Researcher: The target is a PX domain-containing protein from Clupeocephala.

Its sequence: MQEFTGVWVRDPRIQKEDFWHAYMDYEICIHTNSLAFTKKSSCVRRRYSEFVWLRKKLQENAMLITHLPRLPPKNPFFSLNNAREIGARMEGLRKFLEEVVHSPVLLSDSCLHLFLQSQLSVKKIEACAEGRSRYTVSEAIHSFASGNKRFESQSEESMEEEDDMHCESE

The starting binder: MRTLAEELEELVRAGEVLIARFGRGGRPPFADKAFVAFHLRALAAEMRRLEPEADPELARKVRAVLRELERLIRRYER

Co-folded model of the target and the binder:
Amino acid sequence: MQEFTGVWVRDPRIQKEDFWHAYMDYEICIHTNSLAFTKKSSCVRRRYSEFVWLRKKLQENAMLITHLPRLPPKNPFFSLNNAREIGARMEGLRKFLEEVVHSPVLLSDSCLHLFLQSQLSVKKIEACAEGRSRYTVSEAIHSFASGNKRFESQSEESMEEEDDMHCESE
Amino acid sequence: MRTLAEELEELVRAGEVLIARFGRGGRPPFADKAFVAFHLRALAAEMRRLEPEADPELARKVRAVLRELERLIRRYER
Repeated sequence: MQEFTGVWVRDPRIQKEDFWHAYMDYEICIHTNSLAFTKKSSCVRRRYSEFVWLRKKLQENAMLITHLPRLPPKNPFFSLNNAREIGARMEGLRKFLEEVVHSPVLLSDSCLHLFLQSQLSVKKIEACAEGRSRYTVSEAIHSFASGNKRFESQSEESMEEEDDMHCESE
Repeated sequence: MRTLAEELEELVRAGEVLIARFGRGGRPPFADKAFVAFHLRALAAEMRRLEPEADPELARKVRAVLRELERLIRRYER
């Protein structure tokens, strides 16, 4: 019997927060046959500050663990156009995740699984993990609208009206 | 490149940590009880699968941890 969990950090992209602010996010992919994961294959996008949040949550939740892996450093001079800095950060993020997903203790953390396999913002991850959302951790990971969390976070009424108009034009 | 014994010893250590975290003397974070039970069951299942291949000393450790995990699983399923 061979247990396997693969983690990839790839496809860096620049995203705009507003007219003057941009950030980079990365595609985080998981492929596994491990019993610790209810979803065996997934890809989600996460930015560096969300990794910082995750490490903090893992540290807070891991009362008895002294061996959390390090993140690549915050760099006040980090350039969104520097391929070497981007590559180094991505490898550091991959190494961080690699250590985390192979820790049986850390794999019991709901925030970890929601970070890796759901489209939820970190605030929604906290709400779900703390029992303050209308859905369970498993439901968030296995979303009925697969891969469409931005649809769920938008006004449902507005989107339904637009769909009706498009259907009529056919 | 891990041997089966090394893998099983890591699972035993993980079980001991989770027992301390979610047991009577622990300070568990709030968590979806079903999610906790799911992960405890996954760990227990993997330990049970590997136990027959363990030497007697390791098998005794595994059985001790499994007994505690089963008690925790029942607690979190209620």

Modeller: Every structure and outcome here is computed, and none has been confirmed by experiment.

Researcher: In which direction does E46L, in the binder's second helix, push predicted binding?

Modeller: Upward. E46 sits near the target's E3, negative charge against negative charge. Leucine only grazes E3, so the benefit probably comes from removing that repulsion. This variant becomes the working design.

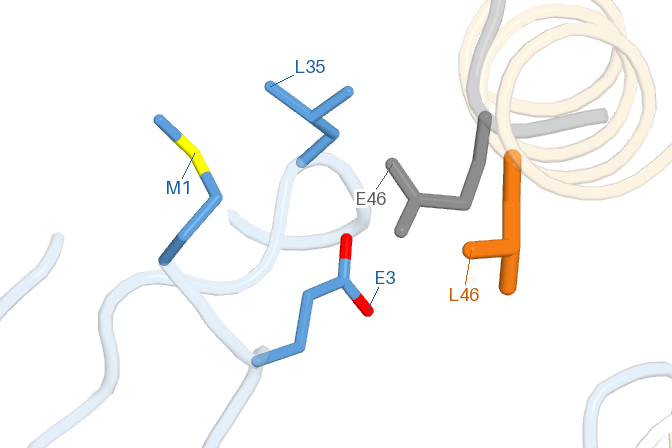
E46L beside the target's M1, E3 and L35, with the old side chain gray, the new one orange and target residues blue. In every panel, a dashed line is a polar contact in that particular model; some don't hold up in repeat predictions, and the text doesn't count them.

Researcher: Imagine the working design with A31M, in the loop between its helices. How would predicted affinity compare?

Modeller: It is lower. Methionine brushes the target's A129 just as alanine does, while the binder's F35 loses contact with the target's S108 and D109. The added bulk seems to buy nothing, so A31 stays.

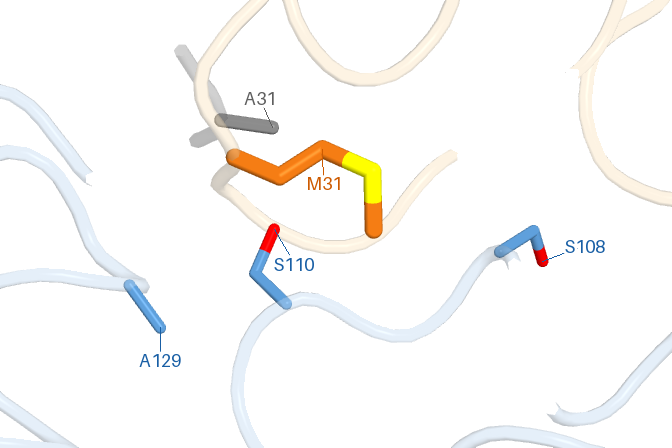
A31M with the target's S108, S110 and A129.

Researcher: In the model, do L11W, F35K and L46Q together tighten or loosen the complex?

Modeller: They loosen it greatly, leaving no reliable binding pose. In the working design, L11 rests on the target's P104, F35 lies against its S108, D109, S110, H113 and V137, and L46 grazes its E3. Putting a charge in that broad F35 contact could be costly, but the three edits cannot be separated here.

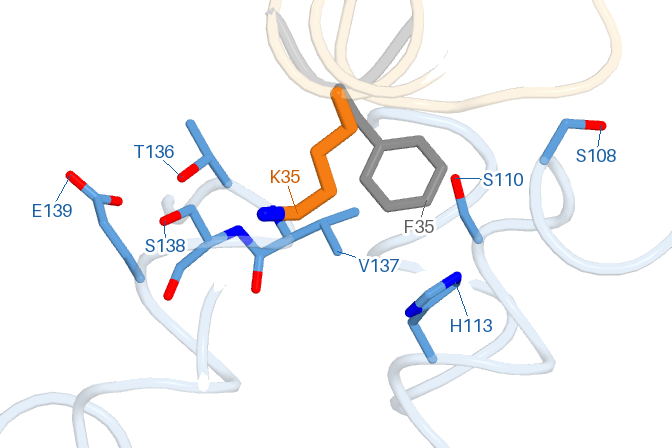
F35K laid onto the earlier design's pose, near the target's S110, H113 and V137.

Researcher: Is A14N, in the first helix, tolerated without loss of predicted affinity?

Modeller: No, much is lost, and the binder's placement becomes uncertain. A14 sits against the target's P104. A larger, polar amide probably fits poorly against that nonpolar ring.

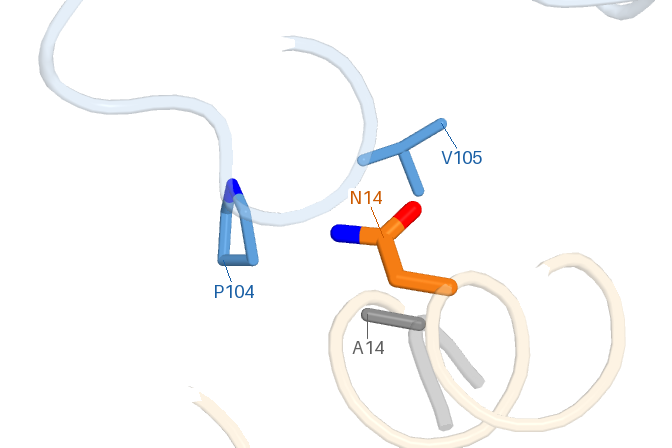
A14N with the target's P104 and V105.

Researcher: Which way does L46F move predicted binding?

Modeller: Downward. The ring packs against the target's E3 and L35, more contact than leucine makes, but the binder's F35 comes away from the target's S108 and D109. Extra bulk may nudge the helix out of place. L46 stays.

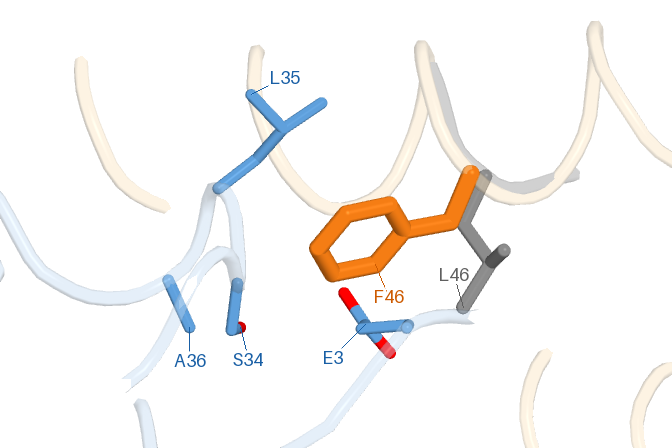
L46F with the target's E3, S34, L35 and A36.

Researcher: Suppose only D32E, in the loop, is added. How does predicted affinity compare?

Modeller: It is far lower, with no dependable pose. D32 only skims the target's T136 and V137, and glutamate keeps the charge while adding one carbon. Such light contacts don't explain so large a drop.

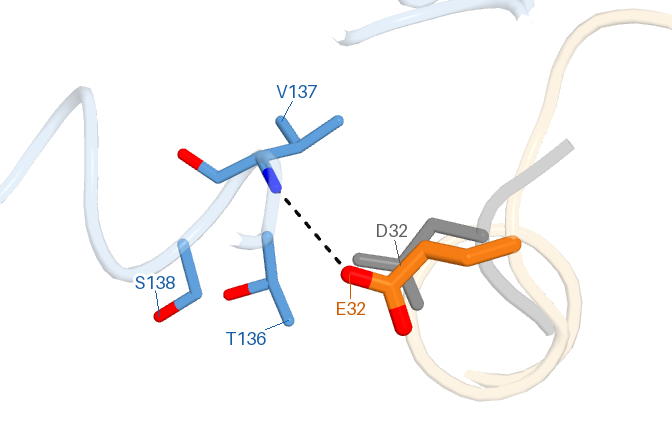
D32E with the target's T136, V137 and S138.

Researcher: Does F35L tighten or loosen the modelled complex?

Modeller: It loosens it sharply, and the model cannot place the binder with confidence. Leucine is still hydrophobic, but presumably cannot cover the target's surface around S110, H113 and V137 as the flat ring does.

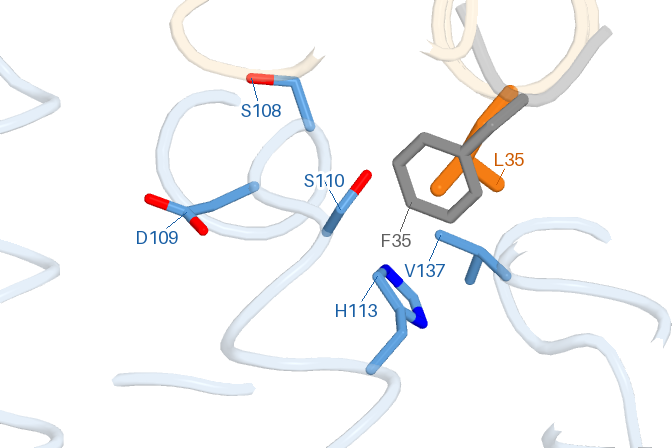
F35L with the target's S108, D109, S110, H113 and V137.

Researcher: Is R49H, in the second helix, tolerated in the prediction?

Modeller: No, affinity falls. Arginine lightly touches the target's M1, E3 and L35. Histidine forms a hydrogen bond to the M1 backbone, yet the variant fares worse, and the contacts give no clear reason.

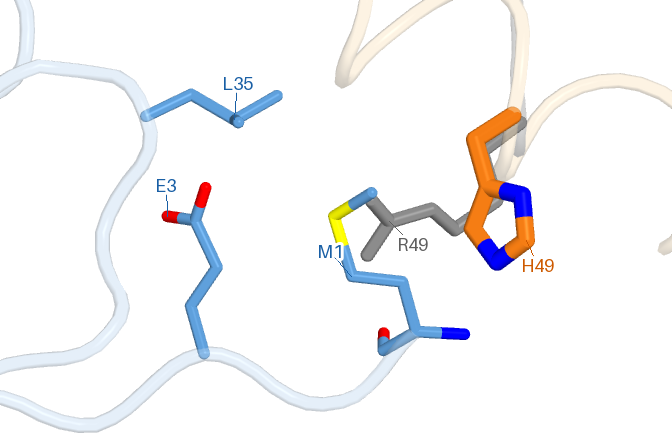
R49H with the target's M1, E3 and L35.

Researcher: Where does V17M, in the first helix, take predicted binding?

Modeller: Down. Valine packs on the target's V105, whereas methionine reaches to its I65 instead. The compact side chain may suit the V105 contact better, and V17 stays.

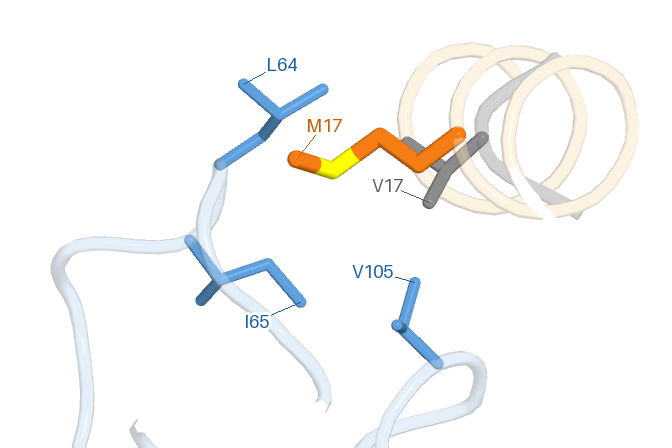
V17M with the target's L64, I65 and V105.

Researcher: Picture a variant with F35M, F38Y and A42M, all in the second helix. How would predicted affinity compare?

Modeller: It is much lower, with no trustworthy pose. Besides the ring at binder position 35, this alters F38, which covers the target's loop from L35 to T38, and A42, which meets its L35. Any of the three could be responsible.

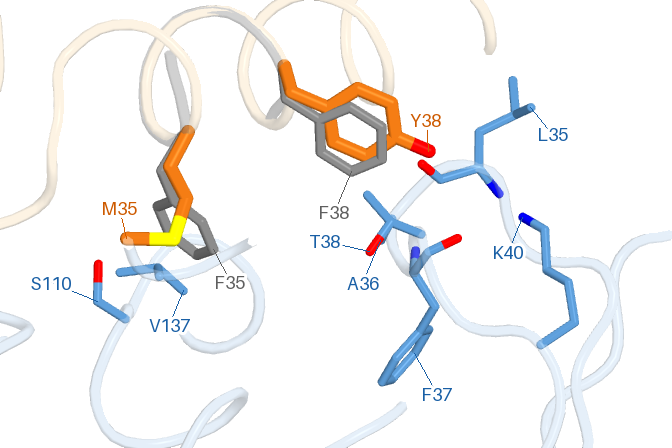
F35M and F38Y laid onto the earlier design's pose, near the target's L35 to T38, S110 and V137.

Researcher: Does F35G alone tighten or loosen the modelled complex?

Modeller: It loosens it greatly, again without a settled pose. Glycine removes the side chain that lies against the target's S110, H113 and V137, and may also weaken the helix. Together with F35L, this suggests the ring is an anchor.

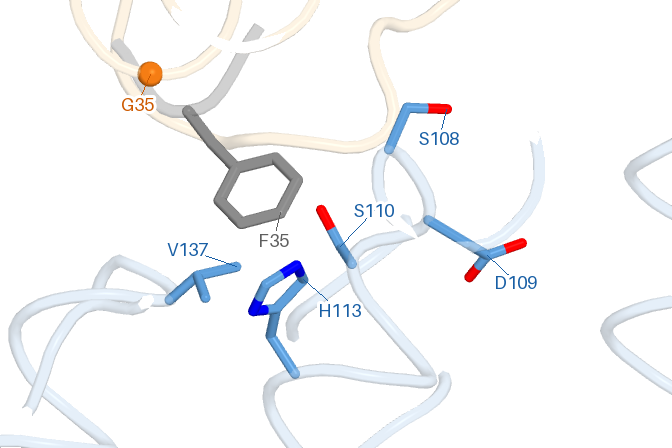
F35G with the target's S108, D109, S110, H113 and V137.

Researcher: Is R49M tolerated without loss of predicted affinity?

Modeller: Yes, and affinity even improves. Methionine merely grazes the target's M1. Farther off, the binder's F30 leaves the target's E130 for N61, D109 and S110, so the gain may be indirect. The binder's F35 loses the target's S108 here too, so that loss alone is a poor guide. The working design now carries E46L and R49M.

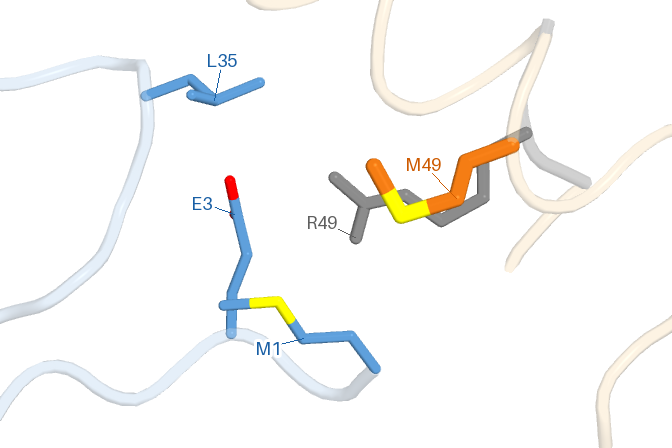
R49M with the target's M1, E3 and L35.

Researcher: In which direction does L46Q alone push predicted binding?

Modeller: It stays about level. Leucine now packs on the target's E3; glutamine does likewise and adds a hydrogen bond to it. That fits the idea that shedding the negative charge matters more than being hydrophobic. L46 is kept.

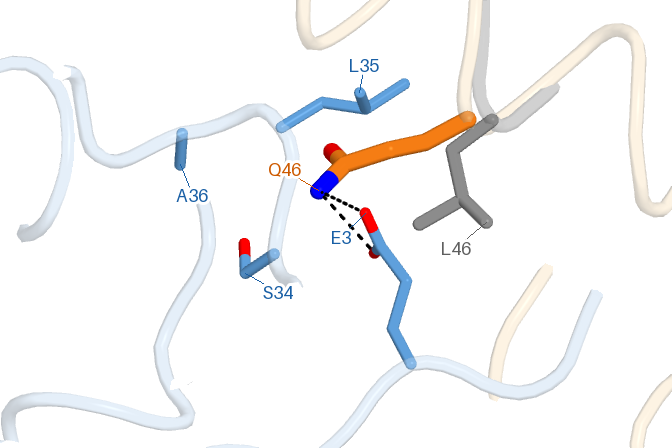
L46Q with the target's E3, S34, L35 and A36.

Researcher: Imagine A31G, H39F and M49R together. How would predicted affinity compare?

Modeller: It is higher. Phenylalanine at 39, in the second helix, gives up histidine's hydrogen bonds to the target's H113 and the backbones of A36 and L107, but still packs on A36, L107 and S108. G31 loses alanine's backbone hydrogen bond to the target's A129, and the restored R49 skims its M1 and E3. A nonpolar ring may suit the site at 39, or glycine may relax the loop, but neither is isolated. This becomes the working design.

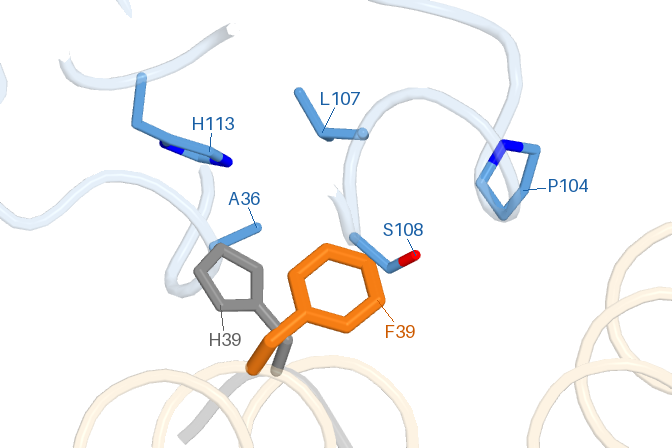
H39F with the target's A36, P104, L107, S108 and H113.

Researcher: On this background, does L46Q tighten or loosen the modelled complex?

Modeller: Neither, to any clear degree. Both side chains pack on the target's E3. The binder's R49 gains a salt bridge to E3, without evident benefit, so L46 remains.

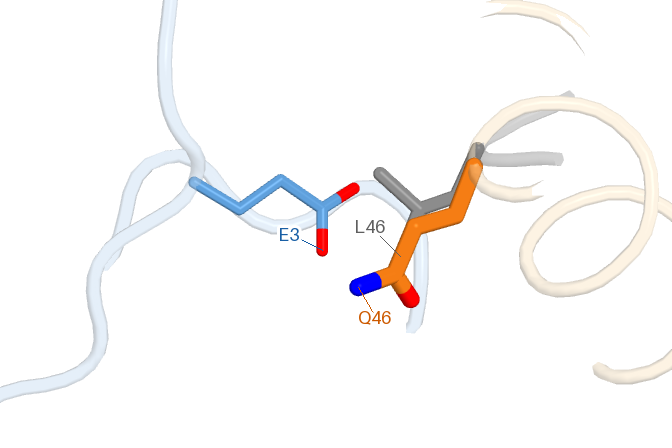
L46Q beside the target's E3.

Researcher: Is D32E tolerated in this working design, by prediction?

Modeller: Yes, with affinity about unchanged. D32 now packs on the target's V137 and hydrogen-bonds to its backbone. E32 keeps both, touches the target's T136 and makes a backbone hydrogen bond with its A129. The earlier background, where this edit costs so much, differs only in having A31 and H39, so the neighboring glycine or the new ring may make it acceptable. D32 stays.

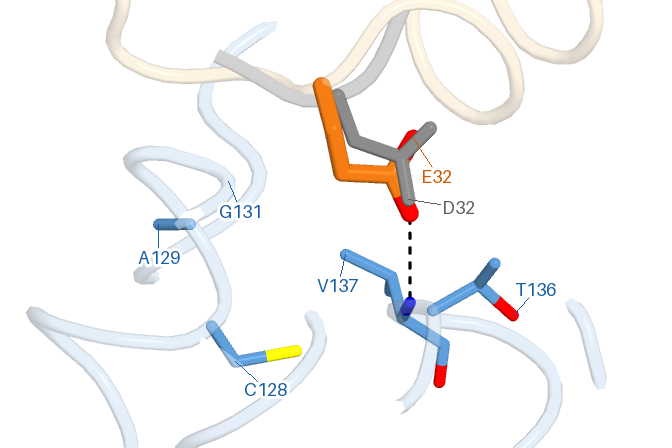
D32E with the target's C128, A129, G131, T136 and V137.

Researcher: Which way does A42L push predicted binding?

Modeller: Steeply downward. Leucine meets the target's L35 and A36 as alanine does, but the binder's F38 loses the target's A36, F37 and T38. The larger side chain probably props the helix away from that loop.

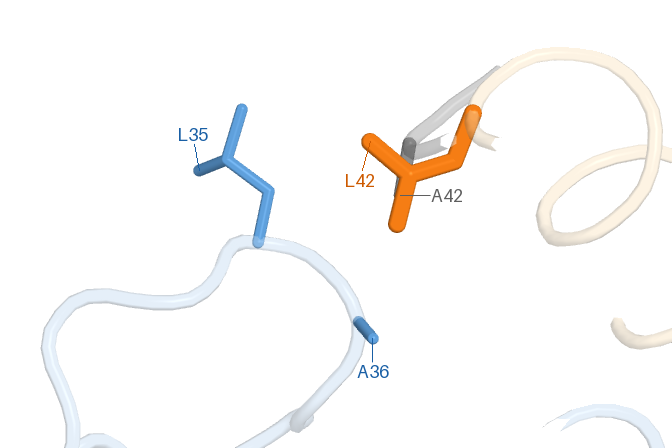
A42L with the target's L35 and A36.

Researcher: Which design is best overall?

Modeller: The one carrying A31G, H39F and E46L, with position 49 back to arginine. Its predicted binding is far better than the start's, and its modelled interface is confident.

Its sequence: MRTLAEELEELVRAGEVLIARFGRGGRPPFGDKAFVAFFLRALAALMRRLEPEADPELARKVRAVLRELERLIRRYER

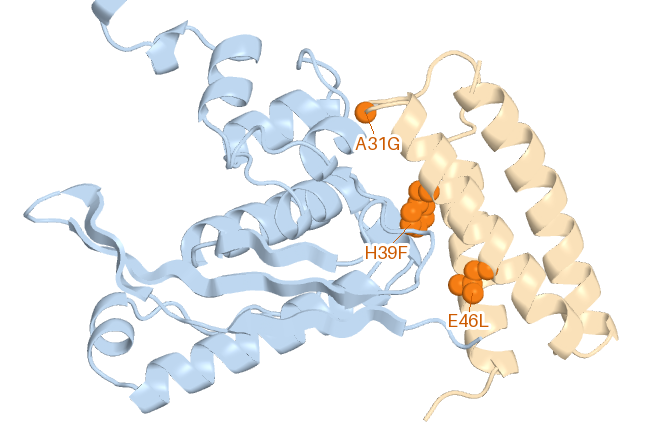
The final complex, target pale blue and binder pale orange, with side chains that differ from the start as orange spheres.

Researcher: What does this target want from a binder?

Modeller: The predictions favor an aromatic face on the second helix. F35 lies against the target's S110, H113 and V137, and every variant replacing it loses its pose. F38 covers the target's A36 to T38, and F39 meets its A36, L107 and S108, though neither is tested alone.

They also favor compact nonpolar side chains at close contacts: A14 against the target's P104, V17 against its V105, and A42 against its L35 and A36. The larger replacements tried there all lower predicted binding.

Near the target's E3, binder position 46 does best with a neutral, medium-sized residue such as leucine or glutamine, rather than glutamate or phenylalanine. At 49, methionine beats arginine in one background and histidine trails it, though the best design has arginine. In the loop, the predictions favor keeping 31 small and aspartate at 32, where glutamate's effect depends on the background. Adding bulk or a hydrogen bond merely to gain contact is not enough to improve predicted binding.